The target is a DNA-binding MarR family transcriptional regulator from Actinomycetes.

Target sequence: MDDDQSTEEHGPSALDSMLCFGLYAAARAMNRRYTTLLAPWGLTYPQYLVLIVLWEQPTVTISEIADKLMLDLGTTSPLVKRLDERGLLSRERSISDERRVVVRATEQGLAMREQLAHIPACIADATNITFPEFTSTLSTLHNVTSHLSTASAAGADVIERQN

Starting binder sequence: MKEVVEFFKELAEEVKNVKTKEDLRKLKEKMAEKMDEIAKKDPKAFPFMIQLAFLVGGEKNGAEEVKESAEQLLKMAEEEYAEEQ

Structure prediction before any mutation:
């Protein structure tokens, strides 16, 4: 009857009980799967996300891409530059506002949507969850992200007013 | 009529006639292909295509789940396209 201690010790570790580690691990696992799926096209996961934004809205500003992806401009500009160099989008500085960069999908960039149309199904298969699990998980993740973003802003205000 | 709205109406109706797991698999493949064609013409269909992948992908969603979720997605599509009358 003496089961291996490893079986009994397979209960939750401290990391298994931490929401932050769960999010970190899930994000890393997802990124690795996208890396494999996107490799034939020479795309990274963040570059794929930029394309998704452009497939939905073929003309945007870099600021709009950054906002949609929840990235800062310092992270977004290199992603856009790499895709520009690949001919998948073009960049144009606004005539009326030099600080505003307009990003436009090229014909090649729009055509990538068909070439990558299988990606969502591959990811859905790999996660192997039901649709209610998908919607519930996504809703929870949206709430966590919103609350953490709002709490961070509120915390910054409190710190400054202490002076 | 907006094609995304009609798409989900069709999915919800056709799944009622599914009798086997193989019938369901074939329906899922057919509907995924139809959504891809719709998304080529309508950029507003992209969010629905992505969500559809989690409804018709894998083997976890049975016929009843597909029906109920298609009805949910139909309501979302009707709201999204209502302003384009």
């Amino acid at each position: 009857m003496d089961d291996d201690q490893s079986t009994e010790e397979h209960g939750p570790s401290a990391l298994d009980s931490m929401l932050c580690f769960g999010l970190y691990a899930a994000a890393r696992a997802m990124n690795r799967r996208y890396t494999t799926l996107l490799a034939p096209w020479g795309l990274t996961y963040p570059q794929y996300l930029v394309l998704i934004v452009l497939w939905e809205q073929p003309t945007v500003t870099i600021s709009e891409i950054a906002d949609k992806l929840m990235l800062d401009l310092g992270t977004t500009s290199p992603l856009v530059k790499r895709l520009d160099e690949r001919g998948l989008l073009s960049r144009e500085r606004s005539i009326s506002d030099e600080r505003r960069v307009v990003v436009r999908a090229t014909e090649q960039g729009l055509a990538m949507r068909e070439q990558l149309a299988h990606i969502p199904a591959c990811i859905a298969d790999a996660t192997n969850i039901t649709f209610p699990e998908f919607t519930s998980t996504l809703s929870t993740l949206h709430n966590v992200t919103s609350h953490l973003s709002t709490a961070s802003a509120a915390g910054a205000d409190v710190i400054e007013r202490q002076n | 009529m907006k094609e995304v709205v009609e798409f989900f109406k069709e999915l919800a109706e056709e799944v009622k006639n599914v009798k086997t797991k193989e019938d369901l698999r074939k329906l899922k493949e057919k509907m995924a292909e139809k959504m891809d064609e719709i998304a080529k013409k309508d950029p507003k269909a992209f969010p629905f295509m992505i969500q559809l992948a989690f409804l018709v992908g894998g083997e976890k969603n049975g016929a009843e789940e597909v029906k109920e979720s298609a009805e949910q997605l139909l309501k979302m599509a009707e709201e999204e396209y209502a302003e384009e009358q």

All structures and outcomes here come from computed predictions, and no affinity has been measured.

## Trial 1: Position 54

The substitution is F to M at position 54, in binder helix 3, where the ring rests against target A124 and F134. After this change, the predicted affinity is lower, and the starting design remains the parent sequence. The variant has no reliably modelled pose. Methionine is still hydrophobic, so the ring's shape or rigidity may be what matters.

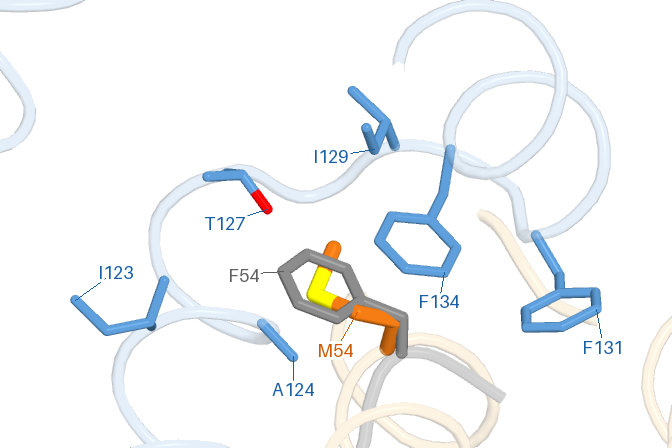
F to M at position 54, with the old side chain gray, the new one orange, and target residues including A124 and F134 blue. The close-ups each come from a single predicted structure, whose polar contacts are dashed; the text goes by what most predictions agree on, which may be fewer bonds.

## Trial 2: Position 54

The same ring, lying against target A124 and F134, is replaced by a branched side chain: F to I at position 54. The computed outcome for target engagement is a loss, and the parent sequence stays. The variant's placement is uncertain, but isoleucine may be too short to cover the surface that phenylalanine spans.

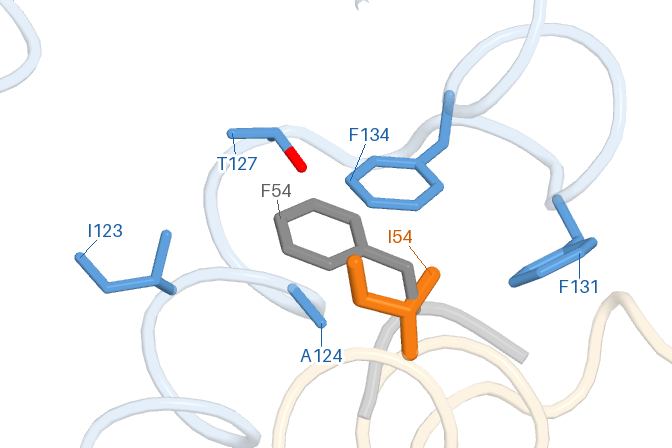
F to I at position 54, beside target I123, A124 and F134.

## Trial 3: Positions 40, 46 and 54

This trial combines K to T at position 40, F to L at position 46 and F to L at position 54. Binder K40, in helix 2, forms a salt bridge with target E114. In helix 3, binder F46 touches target W55, E56 and R113, and binder F54 meets target A124 and F134.

For this binder, the combination greatly hinders predicted binding and is discarded. No dependable pose emerges. Losing the charge pair or either ring could contribute.

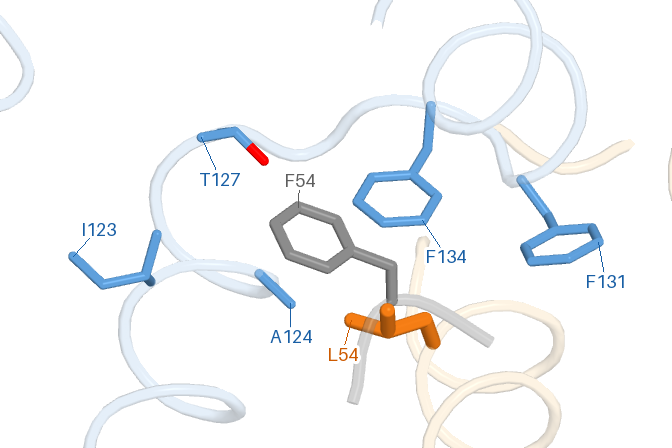
F to L at position 54, near target A124, F131 and F134.

## Trial 4: Positions 53, 55 and 61

The substitutions are A to I at position 53, L to F at position 55 and N to I at position 61. In helix 3, binder A53 touches target P120 and binder L55 touches target F131. The binder's loop residue N61 lies against target T130 and F131 and hydrogen-bonds to the latter's backbone.

Against the parent sequence, the variant loses on predicted affinity and is set aside. Its bound arrangement is unresolved. Larger side chains may crowd the helix face, and isoleucine cannot reproduce the amide's hydrogen bond.

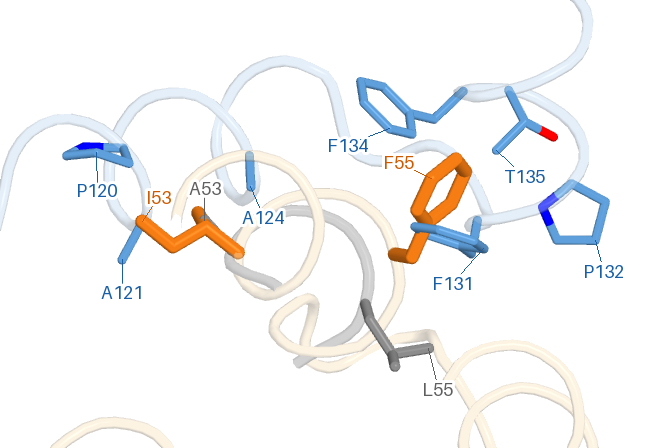
A to I at position 53 and L to F at position 55, laid onto the parent's pose near target P120 and F131.

## Trial 5: Position 73

L to T at position 73 changes a helix 4 residue that touches target F131. The variant is one to drop, as it is predicted to bind worse. It cannot be placed with confidence, but the shorter, more polar threonine probably covers the target's ring less well.

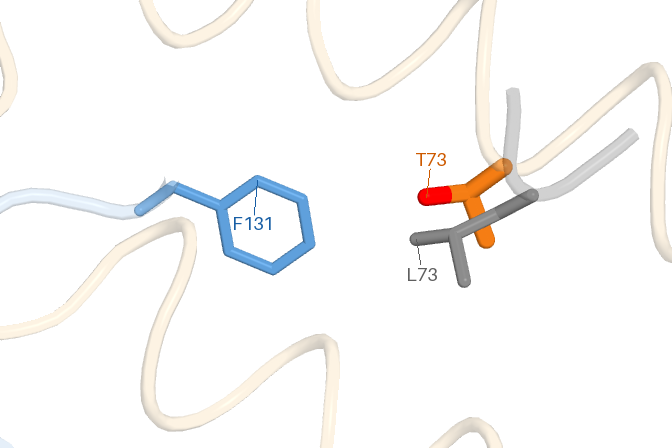
L to T at position 73, beside target F131.

## Trial 6: Positions 54, 60 and 61

This trial makes F to E at position 54, K to L at position 60 and N to I at position 61. Binder F54 contacts target A124 and F134. In the binder's loop, K60 runs along target N128, I129 and T130, while N61 bonds to the backbone of target F131.

After these substitutions, the predicted affinity is far lower, and the parent sequence stands. There is no trustworthy pose. A carboxylate facing hydrophobic residues is a plausible cost, as is disturbing the loop contacts.

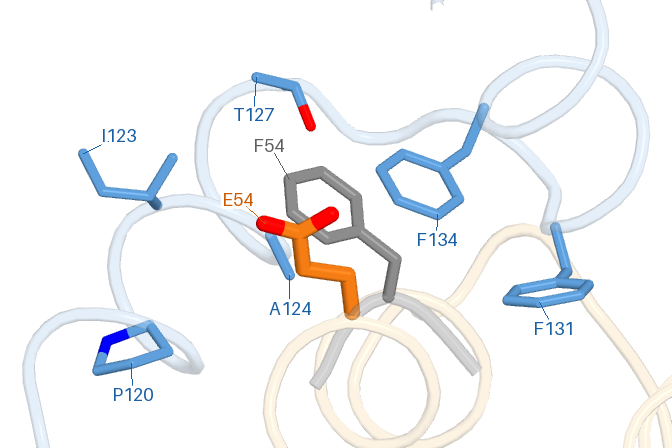
F to E at position 54, laid onto the parent's pose near target A124 and F134.

## Trial 7: Position 57

G to F at position 57 adds a ring where the binder's loop only grazes target D125. The computed outcome for engagement is essentially no change, so glycine stays.

Binder F57 now meets target A121, binder F54 reaches target T127, and binder K60 bonds to the backbone of target N128. However, binder D36 loses its salt bridge to target R113, and binder F46 leaves target E56. These gains and losses may cancel.

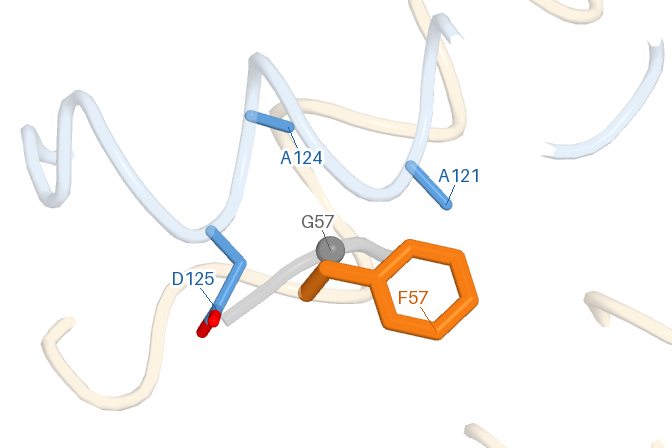
G to F at position 57, with target A121, A124 and D125.

## Trial 8: Positions 40, 46 and 61

The substitutions are K to G at position 40, F to Y at position 46 and N to L at position 61. Binder K40 pairs with target E114, binder F46 touches target W55, E56 and R113, and binder N61 bonds to the backbone of target F131.

Together, they strongly hinder modelled binding and are not retained. The pose is uncertain. Glycine may destabilize helix 2 as well as remove its charge pair with E114, and leucine has no side-chain hydrogen bond to offer, but no cause is isolated.

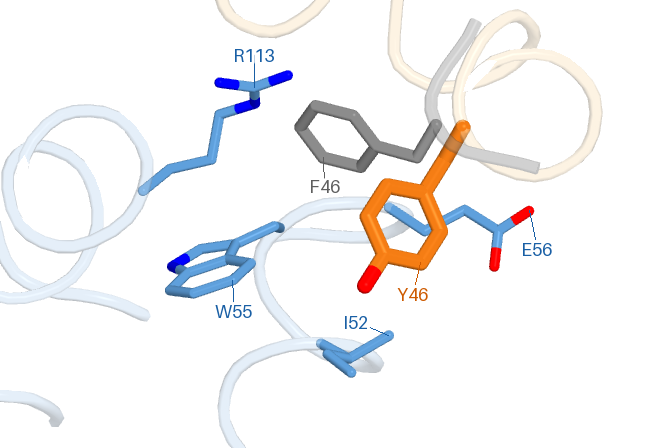
F to Y at position 46, laid onto the parent's pose near target I52, W55, E56 and R113.

## Trial 9: Positions 46, 57 and 69

This variant carries F to S at position 46, G to H at position 57 and S to W at position 69. Binder F46 rests on target W55, E56 and R113, binder G57 brushes target D125, and binder S69, in helix 4, touches target F131.

Against the parent sequence, it loses on computed affinity and is discarded. No clear pose is available. Serine may leave a gap at position 46, or tryptophan may obstruct target F131.

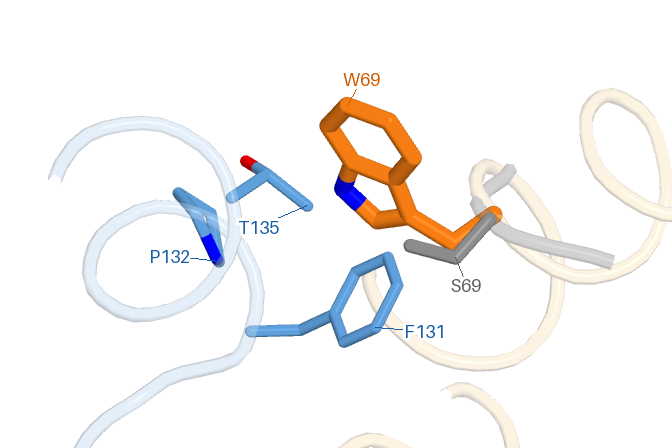
S to W at position 69, near target F131, P132 and T135.

## Trial 10: Position 69

S to G at position 69 removes a small polar side chain that touches target F131. The variant is a keeper, predicted to bind far better, and becomes the parent sequence.

Binder G69 has only marginal contact with that ring, and binder D36 loses its salt bridge to target R113, so added contacts do not explain the gain. Glycine usually costs helix stability, but here it may make room for the ring and avoid burying a hydroxyl against it.

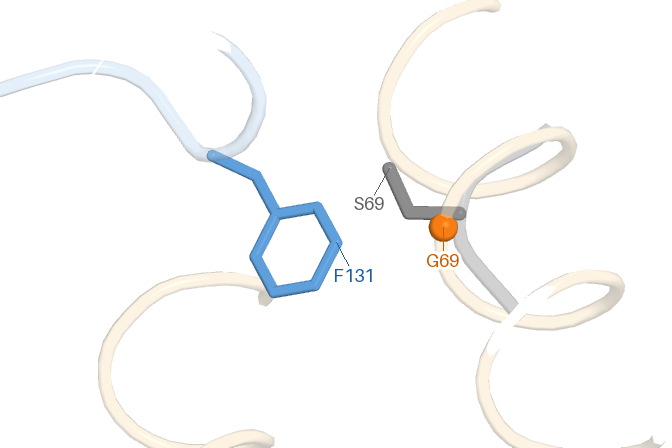
S to G at position 69, beside target F131.

## Trial 11: Positions 46, 65 and 73

The substitutions are F to Y at position 46, E to K at position 65 and L to F at position 73. In this parent, binder F46 touches target I52, W55 and R113. In helix 4, binder E65 has no consistent partner and binder L73 meets target F131.

After these changes, the expected affinity is far lower, so none is kept. Binder Y46 retains target W55 and R113 but loses I52, binder K65 skims target P132, and binder F73 still meets target F131. The added hydroxyl or the larger ring may fit poorly, though the charge reversal could also matter.

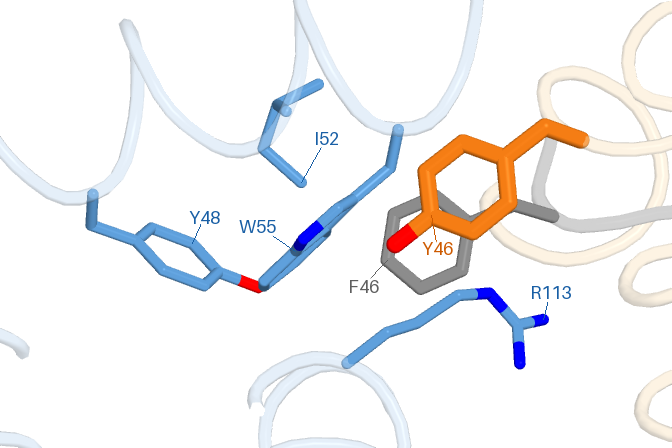
F to Y at position 46, among target Y48, I52, W55 and R113.

## Trial 12: Position 61

N to F at position 61 replaces the loop amide that touches target T130 and F131 and bonds to the latter's backbone. The predicted outcome for engagement is a loss, and asparagine stays.

Binder F61 touches the same residues without the hydrogen bond. Elsewhere, binder D36 and M49 engage target R113 and binder F54 reaches target F131, while binder K40 no longer rests against target E114. The missing hydrogen bond is the likeliest cost, consistent with the earlier variants carrying isoleucine or leucine here.

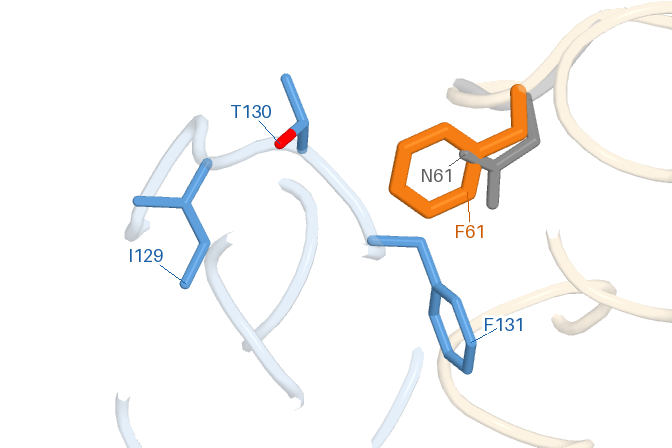
N to F at position 61, with the old binder laid onto the new pose near target I129, T130 and F131.

## Trial 13: Position 58

G to T at position 58 changes a loop residue in faint contact with target D125. For this binder, the substitution helps predicted binding and enters the parent sequence. Binder T58 lightly touches target A124, D125 and I129. Such slight contacts explain little, although threonine may fill a small space or restrain the loop.

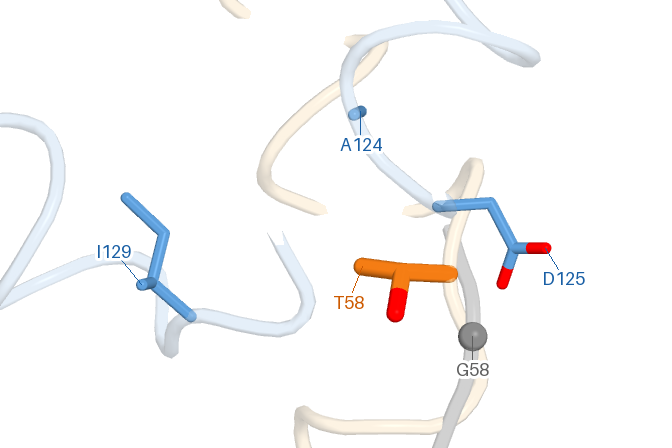
G to T at position 58, near target A124, D125 and I129.

## Trial 14: Position 60

K to F at position 60 replaces the lysine lying along target N128, I129 and T130. Against the parent sequence, the variant loses heavily on predicted affinity and is rejected. Binder F60 keeps only target N128, although binder T58 settles against target A124. A long, flexible side chain probably follows the target's loop better than a rigid ring, and its charge may suit the solvent there.

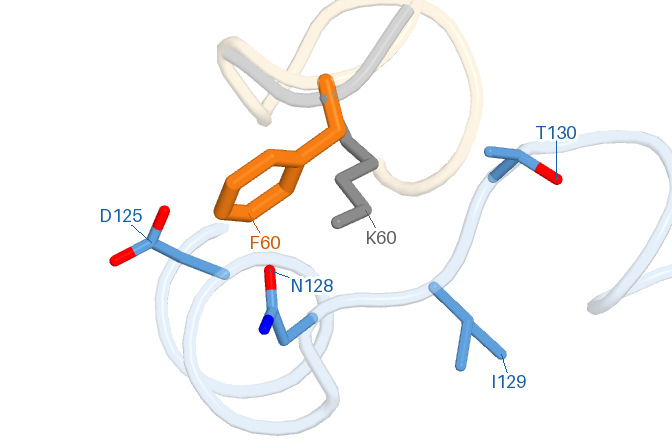
K to F at position 60, beside target N128, I129 and T130.

## Trial 15: Positions 46, 65 and 83

This trial makes F to L at position 46, E to I at position 65 and E to K at position 83. Binder F46 currently touches target I52, W55, E56 and R113, and binder E65 touches target T130. Binder E83, late in helix 4, has no lasting target contact.

The variant is a keeper, with better predicted binding, and becomes the parent sequence. Binder L46 retains target W55 and E56, binder I65 meets target P132, and binder K83 remains without a partner. Nonpolar contact with the proline may help, but the gain belongs to the combination.

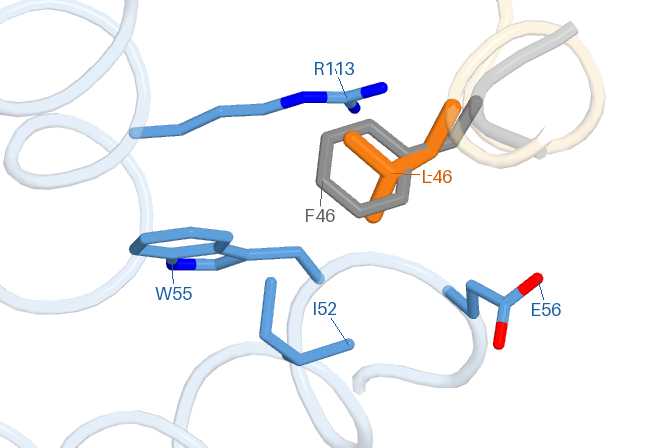
F to L at position 46, with target I52, W55, E56 and R113.

## Trial 16: Position 65

I to Q at position 65 puts an amide where isoleucine rests on target P132. After this substitution, the predicted affinity is about the same, and isoleucine stays. Binder Q65 only brushes target T130 and P132, suggesting that close contact with the proline is dispensable.

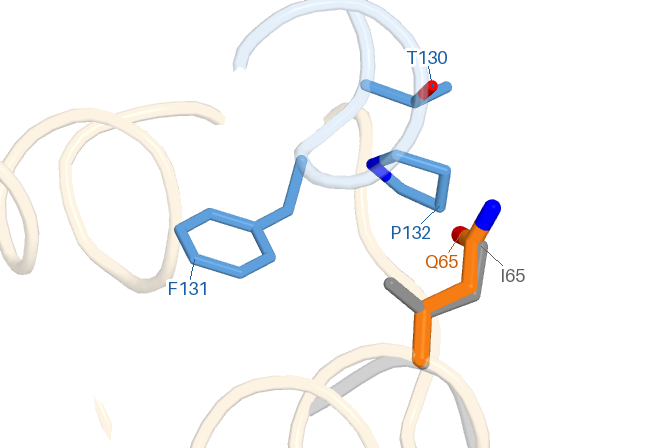
I to Q at position 65, near target T130, F131 and P132.

## Trial 17: Positions 15, 50 and 72

The substitutions are V to I at position 15, I to F at position 50 and Q to E at position 72. Binder V15, in helix 1, has no regular target contact. Binder I50, in helix 3, grazes target P120, and binder Q72, in helix 4, grazes target F131 and T135.

The computed outcome for engagement is no appreciable change, leaving the parent sequence in place. Binder F50 now lies against target I52 and P120, while contacts at the other positions are unchanged. The extra packing either adds little or is offset.

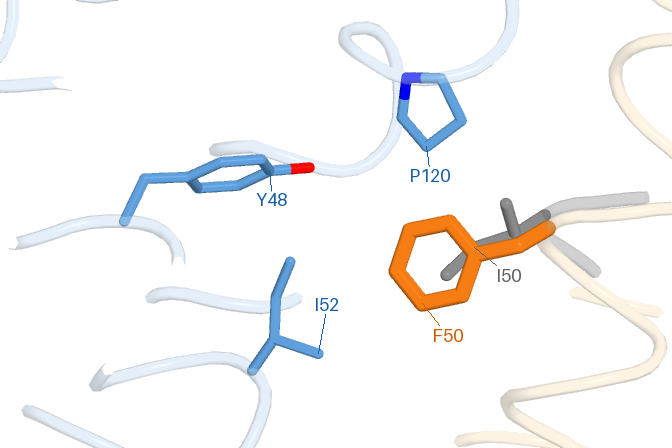
I to F at position 50, near target Y48, I52 and P120.

## Trial 18: Positions 46, 54 and 58

This variant carries L to R at position 46, F to N at position 54 and T to R at position 58. Binder L46 touches target W55 and E56, binder F54 touches target A124, I129 and F134, and binder T58 skims target D125.

The combination severely hinders predicted binding and is discarded. No reliable pose results. Losing the ring fits the other results at position 54, though the bulky arginines may contribute despite the nearby acidic residues.

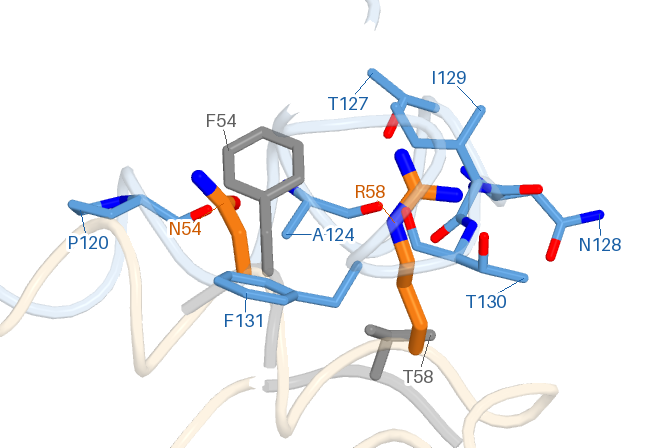
F to N at position 54 and T to R at position 58, laid onto the parent's pose near target A124, I129 and F131.

## The final design and what the predictions favor

The best design is the trial 15 variant, predicted to bind far better than the start. It carries F to L at position 46, G to T at position 58, E to I at position 65, S to G at position 69 and E to K at position 83.

Final binder sequence: MKEVVEFFKELAEEVKNVKTKEDLRKLKEKMAEKMDEIAKKDPKALPFMIQLAFLVGTEKNGAEIVKEGAEQLLKMAEEEYAKEQ

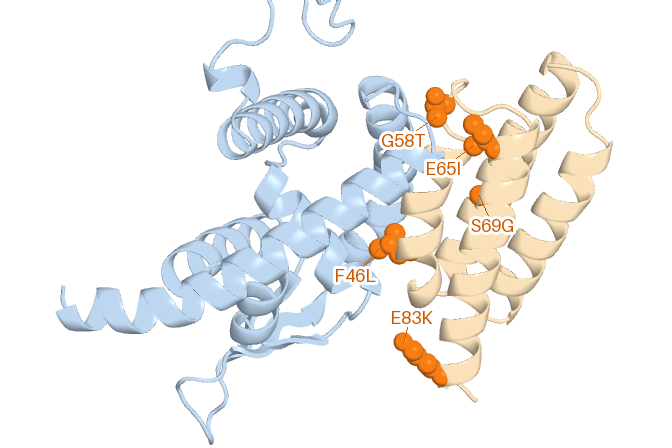
The final complex, with the target pale blue, the binder pale orange, and side chains that differ from the start as orange spheres.

The predictions favor a close hydrophobic fit around target A124, I129, F131 and F134. On the binder, that means phenylalanine at 54, where every replacement tried fares worse, leucine at 73, and glycine at 69, which apparently leaves room for target F131. The binder's loop does best with threonine at 58, lysine at 60 along the target's loop, and asparagine at 61 for its hydrogen bond to the target's backbone.

Other preferences rest only on combined substitutions: binder K40 pairing with target E114, binder L46 against target W55 and E56, binder A53 against target P120, and binder L55 against target F131. Position 65 accepts isoleucine or glutamine about equally.

The predictions disfavor removing the ring at binder position 54, putting threonine at 73, or trading the polar side chains at 60 and 61 for phenylalanine. Variants adding a ring at 50 or 57 gain contacts without a predicted benefit, so shape and hydrogen bonding appear to matter more here than added bulk.